The site considered here, on mosquito odorant-binding protein 5, mixes greasy methionine, isoleucine and valine side chains with lysines, glutamines and exposed backbone. A binder must cover the nonpolar parts of this largely helical surface without stranding the polar groups among them.

Target sequence: MSWKARNVKRIFPFRRCLWIGSLLLLGTVRGPTPTEGKATVEQMMKSGEMIRSVCLGKTKVSEELANGLRESKFADVKELKCYVNCVMEMMQTMKKGKLNYDASVKQIDTIMPDELAGPMRAALDICRNAADGIKNNCEAAYAMLQCLSKNNPKFIFP

Starting 63-residue minibinder: DDDDDEDESVRMFFMKLLMRLLKMLKKDGDDPEVFEKLLKLLKNDPGLREFYPKVKAIYDSMQ

This is the structural model for those sequences.
């Protein structure tokens, strides 16, 4: 009776280890997002919270009007337009009523999280001239915002 | 060696942003409520807390 069934008993000890080995399905999806040098979406939103707090205080615009910008409610209110200019200057997107294109591209390419960067870069190029010829800084920033909001569905304004 | 200086990190982005915000608040008038709200945001967020001591020191020097 030829087969050595004696080895069955030794298999049981190995089965305890087998469970551990099987668990290491290595190859299971690990979506590492090494964002060295890039902000997460959460970090970008935190930067927005800081800017919003300061710019609301500076311009005295109501939170209701500022919140409306996220719903494309572009009220014709001076304080709201200057709130937009305050935010965009702090983000280095606008300077003295002009698009700061080089600084904007640098931040998009080096800091902005990847899922936001592509759409923002495309919108920036479409809107490159949106503030041209507008002398009032608040009006110029407001025109730029409206263009960017129209051309980037992922655009979130503080 | 000095990769920390050349590795433009999120930390440098936040520090530069915070310096711009403080400069504007200082120039446009004293609103202690806005400063205190900013300090609270820094202190209460683990990812921002590292900036609190420097920003607070600057705020205190404005008193």
């Amino acid at each position: 009776m030829s087969w050595k069934a004696r080895n069955v008993k030794r298999i049981f000890p190995f089965r305890r280890c087998l469970w551990i080995g099987s668990l290491l399905l290595l190859g299971t999806v690990r979506g590492p997002t090494p964002t060295e040098g890039k902000a997460t979406v959460e970090q970008m939103m935190k930067s927005g919270e800081m800017i919003r707090s300061v710019c609301l205080g500076k311009t005295k615009v109501s939170e209701e009007l500022a919140n409306g910008l996220r719903e494309s409610k572009f009220a014709d209110v001076k304080e709201l337009k200057c709130y937009v200019n305050c935010v965009m200057e702090m983000m280095q997107t606008m300077k003295k009523g002009k698009l700061n294109y080089d600084a904007s591209v640098k931040q998009i390419d080096t800091i902005m999280p990847d899922e936001l960067a592509g759409p923002m870069r495309a919108a920036l190029d479409i809107c490159r001239n949106a503030a041209d010829g507008i002398k009032n800084n608040c009006e110029a920033a407001y025109a730029m915002l409206q263009c960017l909001s129209k051309n980037n569905p992922k655009f979130i304004f503080p | 060696d000095d990769d920390d200086d050349e590795d433009e990190s999120v930390r440098m982005f936040f520090m530069k942003l915070l310096m711009r915000l403080l400069k504007m608040l200082k120039k446009d008038g004293d609103d202690p409520e806005v400063f205190e709200k900013l300090l609270k945001l820094l202190k209460n967020d683990p990812g921002l807390r590292e900036f609190y001591p420097k920003v607070k020191a600057i705020y205190d020097s404005m008193q």

All structures and binding outcomes below were computed, and none was measured. Each mutant was compared with its parent, the best design up to that point. In the starting model, binder helix 1 lay along the target, flanked by contacts from helix 2 and the loops.

## Mutant 1: R20L+L25T

Predicted affinity fell steeply with R20L+L25T, both in helix 1. The parent's Arg20 had hydrogen-bonded to target Gln92 and the backbone of Met90, while its Leu25 rested against target Val54. Leucine cannot make those bonds, and threonine offers less nonpolar surface. The mutant could not be placed reliably, so the cost of each change remained unknown.

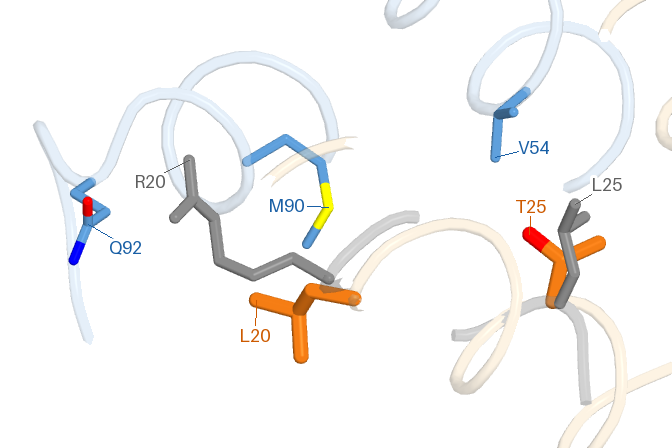
R20L+L25T laid onto the parent's pose near target Val54, Met90 and Gln92, with old side chains gray, new ones orange and target residues blue. Here and below, any dashes link polar atoms that lie close in one sampled model; some don't hold up in repeat predictions, and the text doesn't count them.

## Mutant 2: S9R

S9R, in helix 1, was predicted to bind better. Ser9 had only grazed target Gly37 and Ile111. The longer arginine lay against target Thr110 and Ile111 and hydrogen-bonded to the Thr110 backbone, probably profiting from both its aliphatic stem and its polar tip. Binder Glu6 also gained a hydrogen bond to the target Gly37 backbone, although binder Leu41 left target Met50. This mutant became the parent.

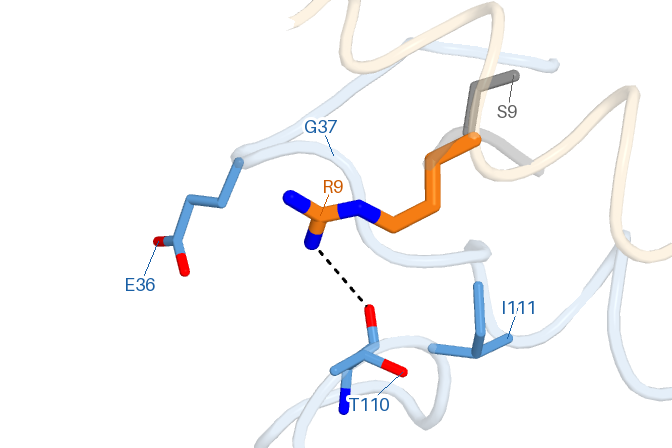
S9R beside target Gly37, Thr110 and Ile111.

## Mutant 3: V10W+F13M

The helix 1 pair V10W+F13M left predicted affinity about level. Val10 had touched target Lys38 and Ala39, whereas tryptophan reached Gln43 and Lys46 and hydrogen-bonded to Ser47. Methionine gave up the contacts of Phe13 with target Ser47 and Ile111 in exchange for Thr110. Gains and losses may have cancelled, and neither mutation was kept.

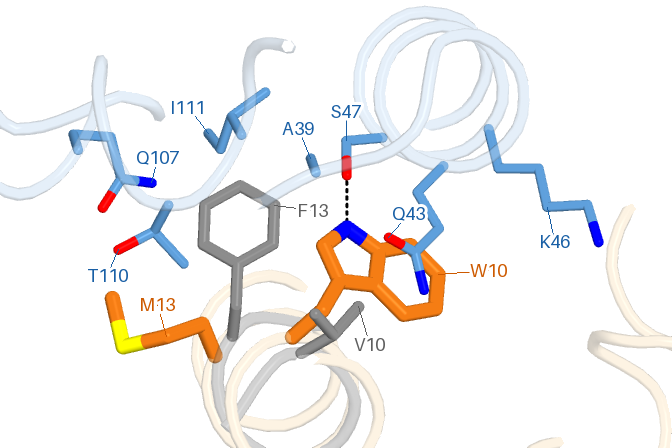
V10W+F13M among target Ala39, Gln43, Lys46, Ser47, Thr110 and Ile111.

## Mutant 4: L17Y

With L17Y, the design was predicted to bind far worse. Leu17, midway along helix 1, had nestled against target Ser47, Ile51 and Met90. No dependable pose emerged for tyrosine, whose rigid ring and hydroxyl were probably hard to accommodate in this mostly nonpolar space.

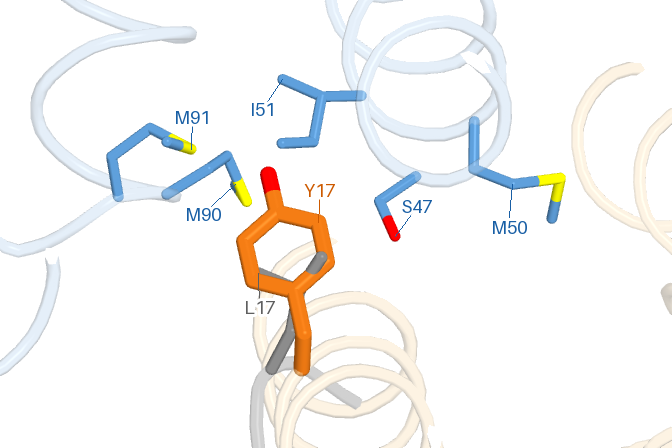
L17Y with target Ser47, Ile51 and Met90.

## Mutant 5: D7S

D7S made no appreciable difference to predicted binding. Asp7, in the loop before helix 1, had merely brushed target Pro34, and serine found no lasting partner. The carboxylate apparently contributed little, and the parent was retained.

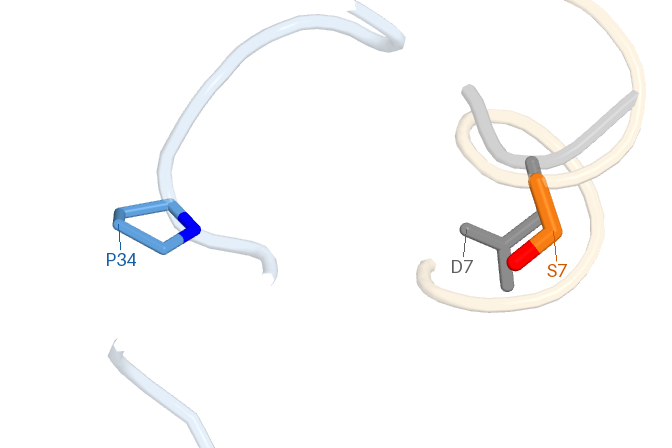
D7S near target Pro34.

## Mutant 6: D2E

Predicted affinity was essentially unchanged by D2E, which was not adopted. Neither residue held a contact with the target from this position in the N-terminal tail, and the extra methylene preserved the charge.

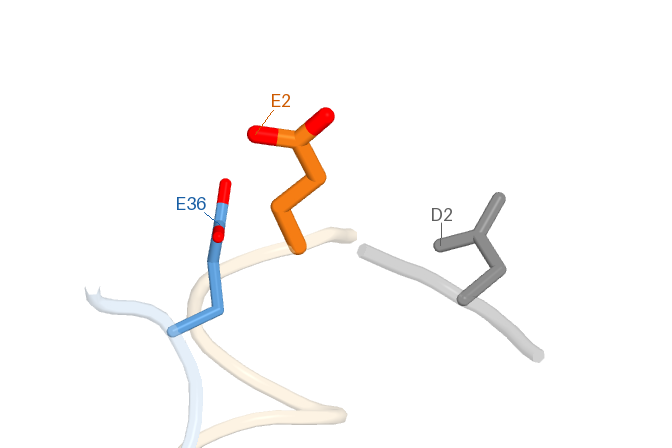
D2E near target Glu36, with the old binder laid onto the new pose.

## Mutant 7: L18I+G47E

L18I+G47E raised predicted affinity. In helix 1, isoleucine kept the contact of Leu18 with target Met50. In the loop after helix 2, where Gly47 had scarcely reached target Lys46, glutamate formed a salt bridge with that lysine and a hydrogen bond to target Gln43. Binder Leu41 returned to target Met50, and binder Asp45 no longer sat near the like-charged target Glu49. The new polar contacts were the likelier source of the gain, but neither mutation was tested alone. Both were carried forward.

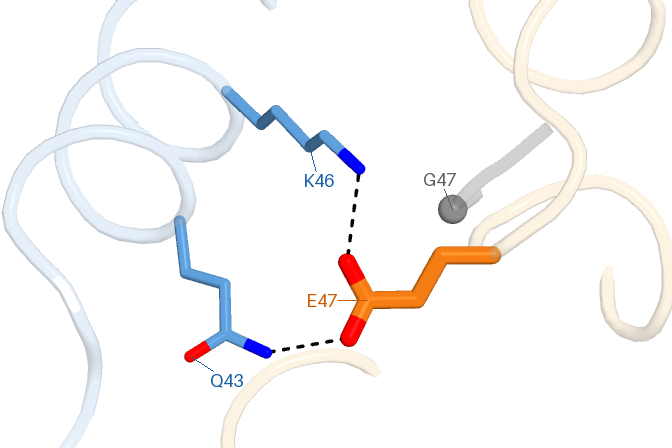
G47E facing target Gln43 and Lys46.

## Mutant 8: F13M+L17F

A large drop in predicted affinity followed F13M+L17F, and the model settled on no reliable complex. In the parent's helix 1, Phe13 had covered target Ser47 and Ile111, and Leu17 had met Ser47, Ile51 and Met90. Since Met13 had been tolerated in mutant 3, suspicion fell on the ring at position 17. Phenylalanine lacks tyrosine's hydroxyl, suggesting a problem of size or shape.

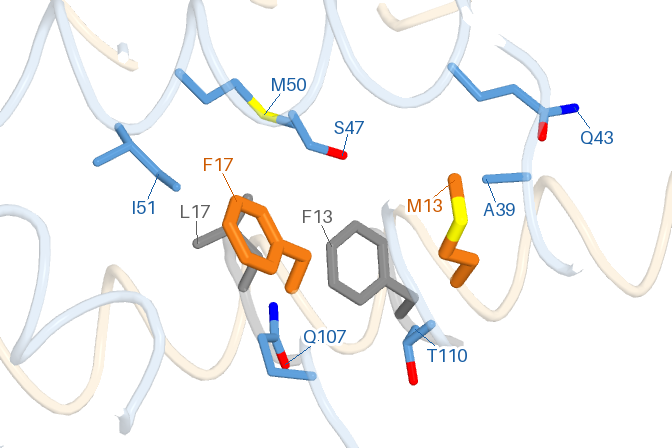
F13M+L17F around target Ser47, Met50, Ile51 and Thr110.

## Mutant 9: E6K+L21F

The E6K+L21F mutant was predicted to bind much worse. Glu6, in the N-terminal loop, had lain against target Glu36 and Gly37, but lysine held no contact. In helix 1, phenylalanine kept the contacts of Leu21 with target Met50, Val54 and Met90 and added Ile51, while binder Leu25 lost target Val54. The ring may have displaced its neighbor, although the charge reversal could also have mattered.

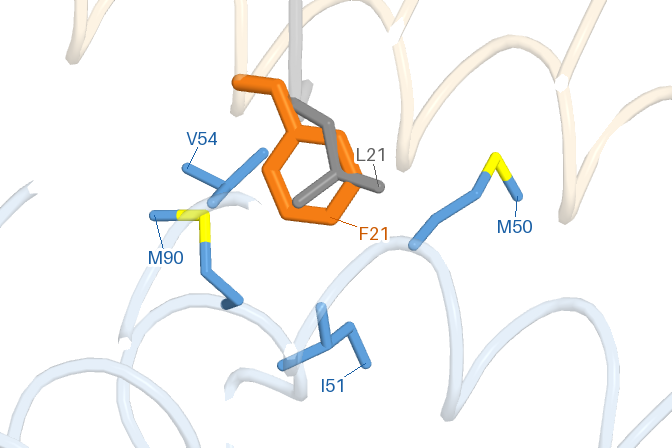
L21F against target Met50, Ile51, Val54 and Met90.

## Mutant 10: V10A+R20E

Predicted affinity fell sharply for V10A+R20E, both in helix 1. Alanine lost the contacts of Val10 with target Lys38 and Ala39. Glutamate lost the hydrogen bonds of Arg20 to target Met90 and Gln92, as expected of a carboxylate, which cannot donate to a backbone carbonyl. Binder Arg9 also lost its bond to target Thr110. Together with mutant 1, this pointed to Arg20 as an anchor, without isolating its effect.

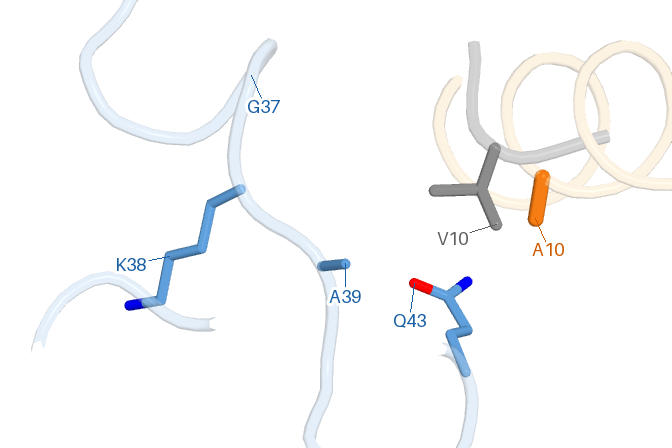
V10A near target Lys38, Ala39 and Gln43.

## Mutant 11: V10E+L17Y

V10E+L17Y was also predicted to bind far worse. No trustworthy pose showed what replaced the helix 1 contacts of Val10 with target Lys38 and Ala39, or of Leu17 with Ser47, Ile51 and Met90. L17Y had caused a similar fall alone, so little could be learned about Glu10.

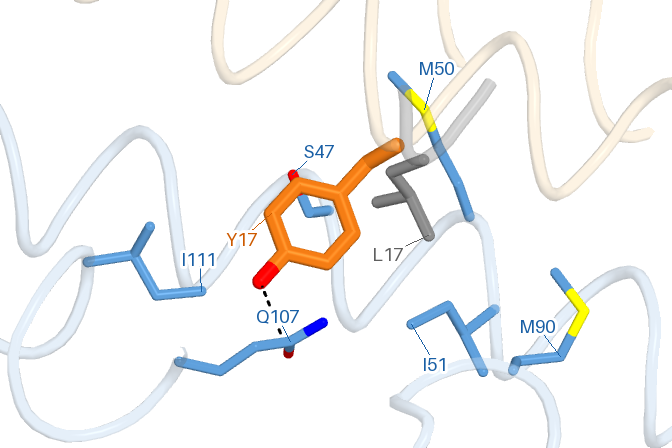
L17Y amid target Ser47, Met50, Ile51 and Met90.

## Mutant 12: E6M+M24Q

Predicted affinity rose with E6M+M24Q. Methionine gave up the loop contacts of Glu6 with target Glu36 and Gly37 and only skimmed Gln43. In helix 1, Met24 had touched target Lys58, Cys86 and Met90, whereas glutamine lay on Val54 and Met90. Binder Asp7 gained a hydrogen bond to the target Gly37 backbone, and binder Phe13 reached target Met44, while binder Leu17 lost target Met90. Removing an acid beside target Glu36 may have helped, but the contacts offered no clear explanation. The double mutant became the parent.

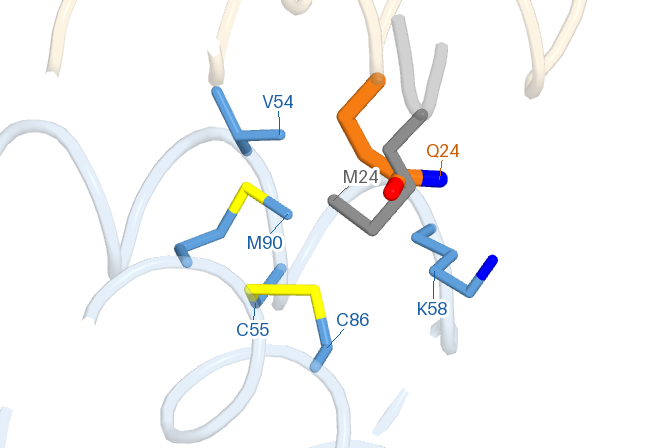
M24Q beside target Val54, Lys58, Cys86 and Met90.

## Mutant 13: D3V

Predicted binding held steady with D3V. Neither aspartate nor valine engaged the target consistently from this tail position, so trading charge for nonpolar surface seemed immaterial. The parent stayed in place.

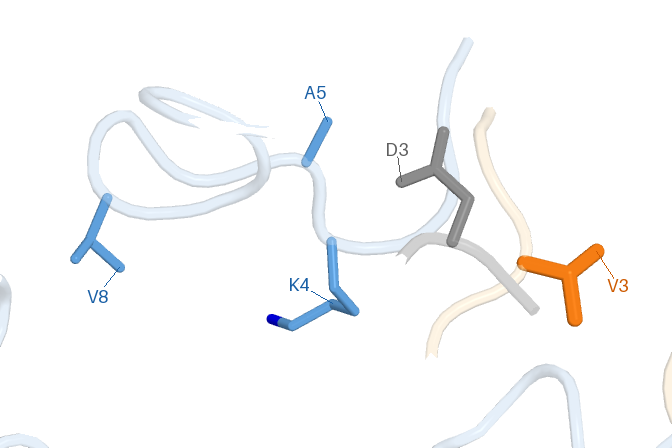
D3V with target Lys4, Ala5 and Val8.

## Mutant 14: D7S+F13W

D7S+F13W was predicted to bind about as well as the parent and was set aside. Ser7 still touched target Gly37 from the loop but lacked the hydrogen bond made by Asp7. In helix 1, tryptophan preserved the contacts of Phe13 with target Met44, Ser47 and Ile111 and added a hydrogen bond to Gln107. Position 13 apparently had room for a larger ring.

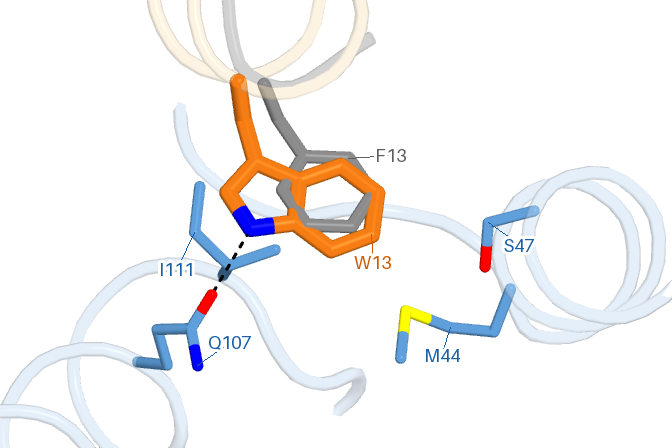
F13W among target Met44, Ser47, Gln107 and Ile111.

## Mutant 15: L17A+V34G

L17A+V34G lowered predicted affinity. Unlike Leu17, alanine hardly reached target Ser47 and missed Ile51. In helix 2, glycine abandoned the contacts of Val34 with target Val54 and Gly57, and the salt bridge from binder Asp31 to target Lys60 disappeared. Both mutations removed nonpolar surface, and glycine may also have loosened the helix, so either could have been responsible.

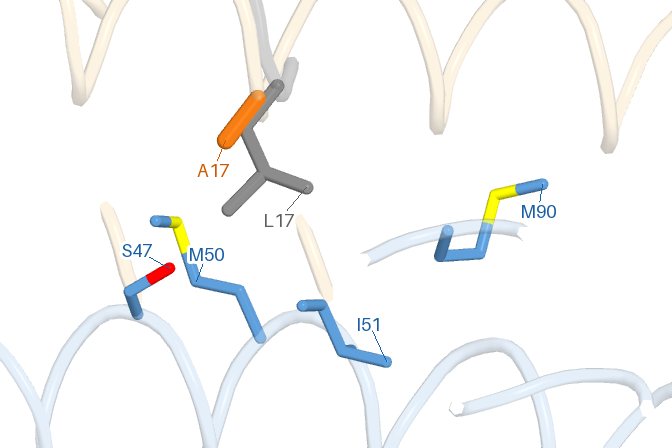
L17A opposite target Ser47, Ile51 and Met90.

## Mutant 16: D7R+R9L

The design carrying D7R+R9L was predicted to bind worse. Arg7 made no persistent contact from the loop, where Asp7 had bonded to the target Gly37 backbone. In helix 1, Leu9 just grazed target Ile111 and could not replace the bond from Arg9 to the Thr110 backbone. Because position 7 had tolerated serine and S9R had helped alone, losing Arg9 was the more probable cause.

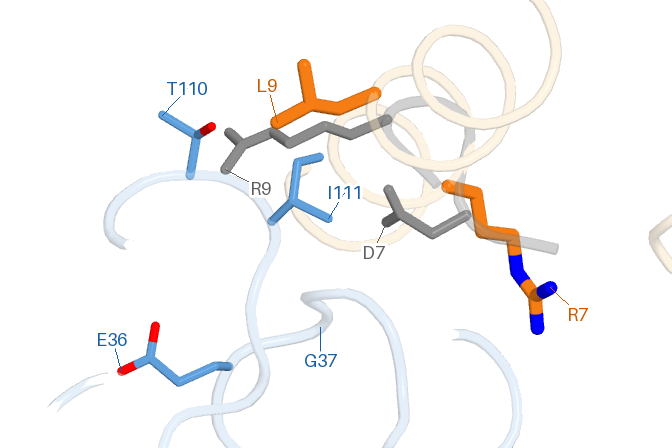
D7R+R9L near target Glu36, Gly37, Thr110 and Ile111.

## Mutant 17: L48E

L48E cut predicted affinity severely. Leu48, in the loop after helix 2, had leaned on target Met50, and the mutant yielded no credible pose. Although glutamate had been accommodated at neighboring position 47, here it probably forced a charge into the nonpolar cluster around Met50.

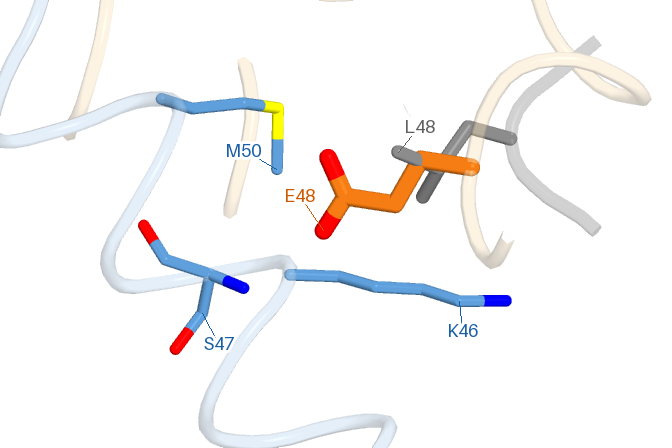
L48E laid onto the parent's pose beside target Lys46, Ser47 and Met50.

## Mutant 18: F13W+V34L

F13W+V34L brought no clear shift in predicted affinity and was not kept. Trp13 in helix 1 again bonded to target Gln107 and covered Ser47 and Ile111, but lost the parent's contact with Met44. In helix 2, leucine retained only target Gly57 of the partners of Val34, and binder Asp31 lost its salt bridge to target Lys60. The added hydrogen bond may simply have offset these losses.

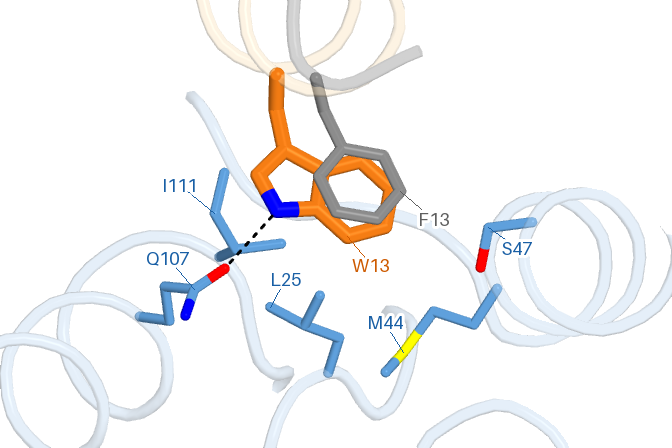
F13W with target Met44, Ser47, Gln107 and Ile111.

## The final design and the preferences of the site

The best design was mutant 12, which combined E6M, S9R, L18I, M24Q and G47E. It was predicted to bind far better than the starting design, with a confidently modelled interface.

Final sequence: DDDDDMDERVRMFFMKLIMRLLKQLKKDGDDPEVFEKLLKLLKNDPELREFYPKVKAIYDSMQ

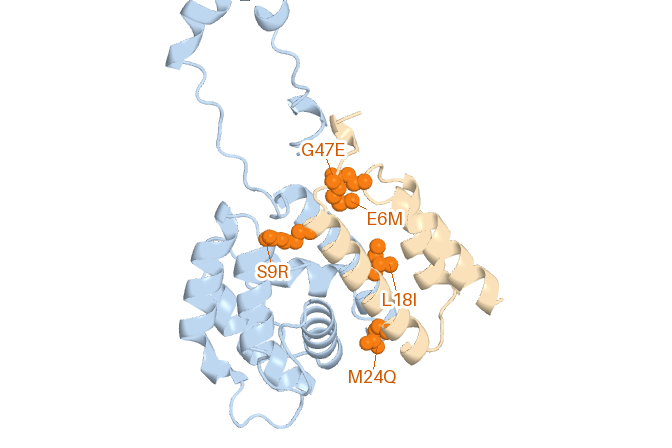
The final complex, with the target pale blue, the binder pale orange and side chains that differ from the start as orange spheres.

The predictions favored a nonpolar center on helix 1. Binder Phe14, Leu17, Ile18, Leu21 and Leu25 covered the target from Ser47 through Met50 and Ile51 to Val54, supported by binder Val34, Leu38, Leu41 and Leu48. Position 17 did best with leucine, position 48 preferred leucine to an acid, and position 13 accepted phenylalanine or tryptophan.

Around this center, the favored designs had long polar side chains with specific partners. Binder Arg9 reached the target Thr110 backbone, Arg20 reached Met90 and Gln92, and Glu47 reached Gln43 and Lys46. Binder Asp28, Asp31 and Asp45, never varied, paired with target Lys58, Lys60 and Lys46, respectively. Mutations at tail positions 2 and 3 gained nothing.

The predictions argued most directly against tyrosine at position 17 and glutamate at 48. On the weaker evidence of paired mutations, they also disfavored phenylalanine at 17 or 21, shrinking the side chains at 17 and 34, and replacing either Arg9 or Arg20.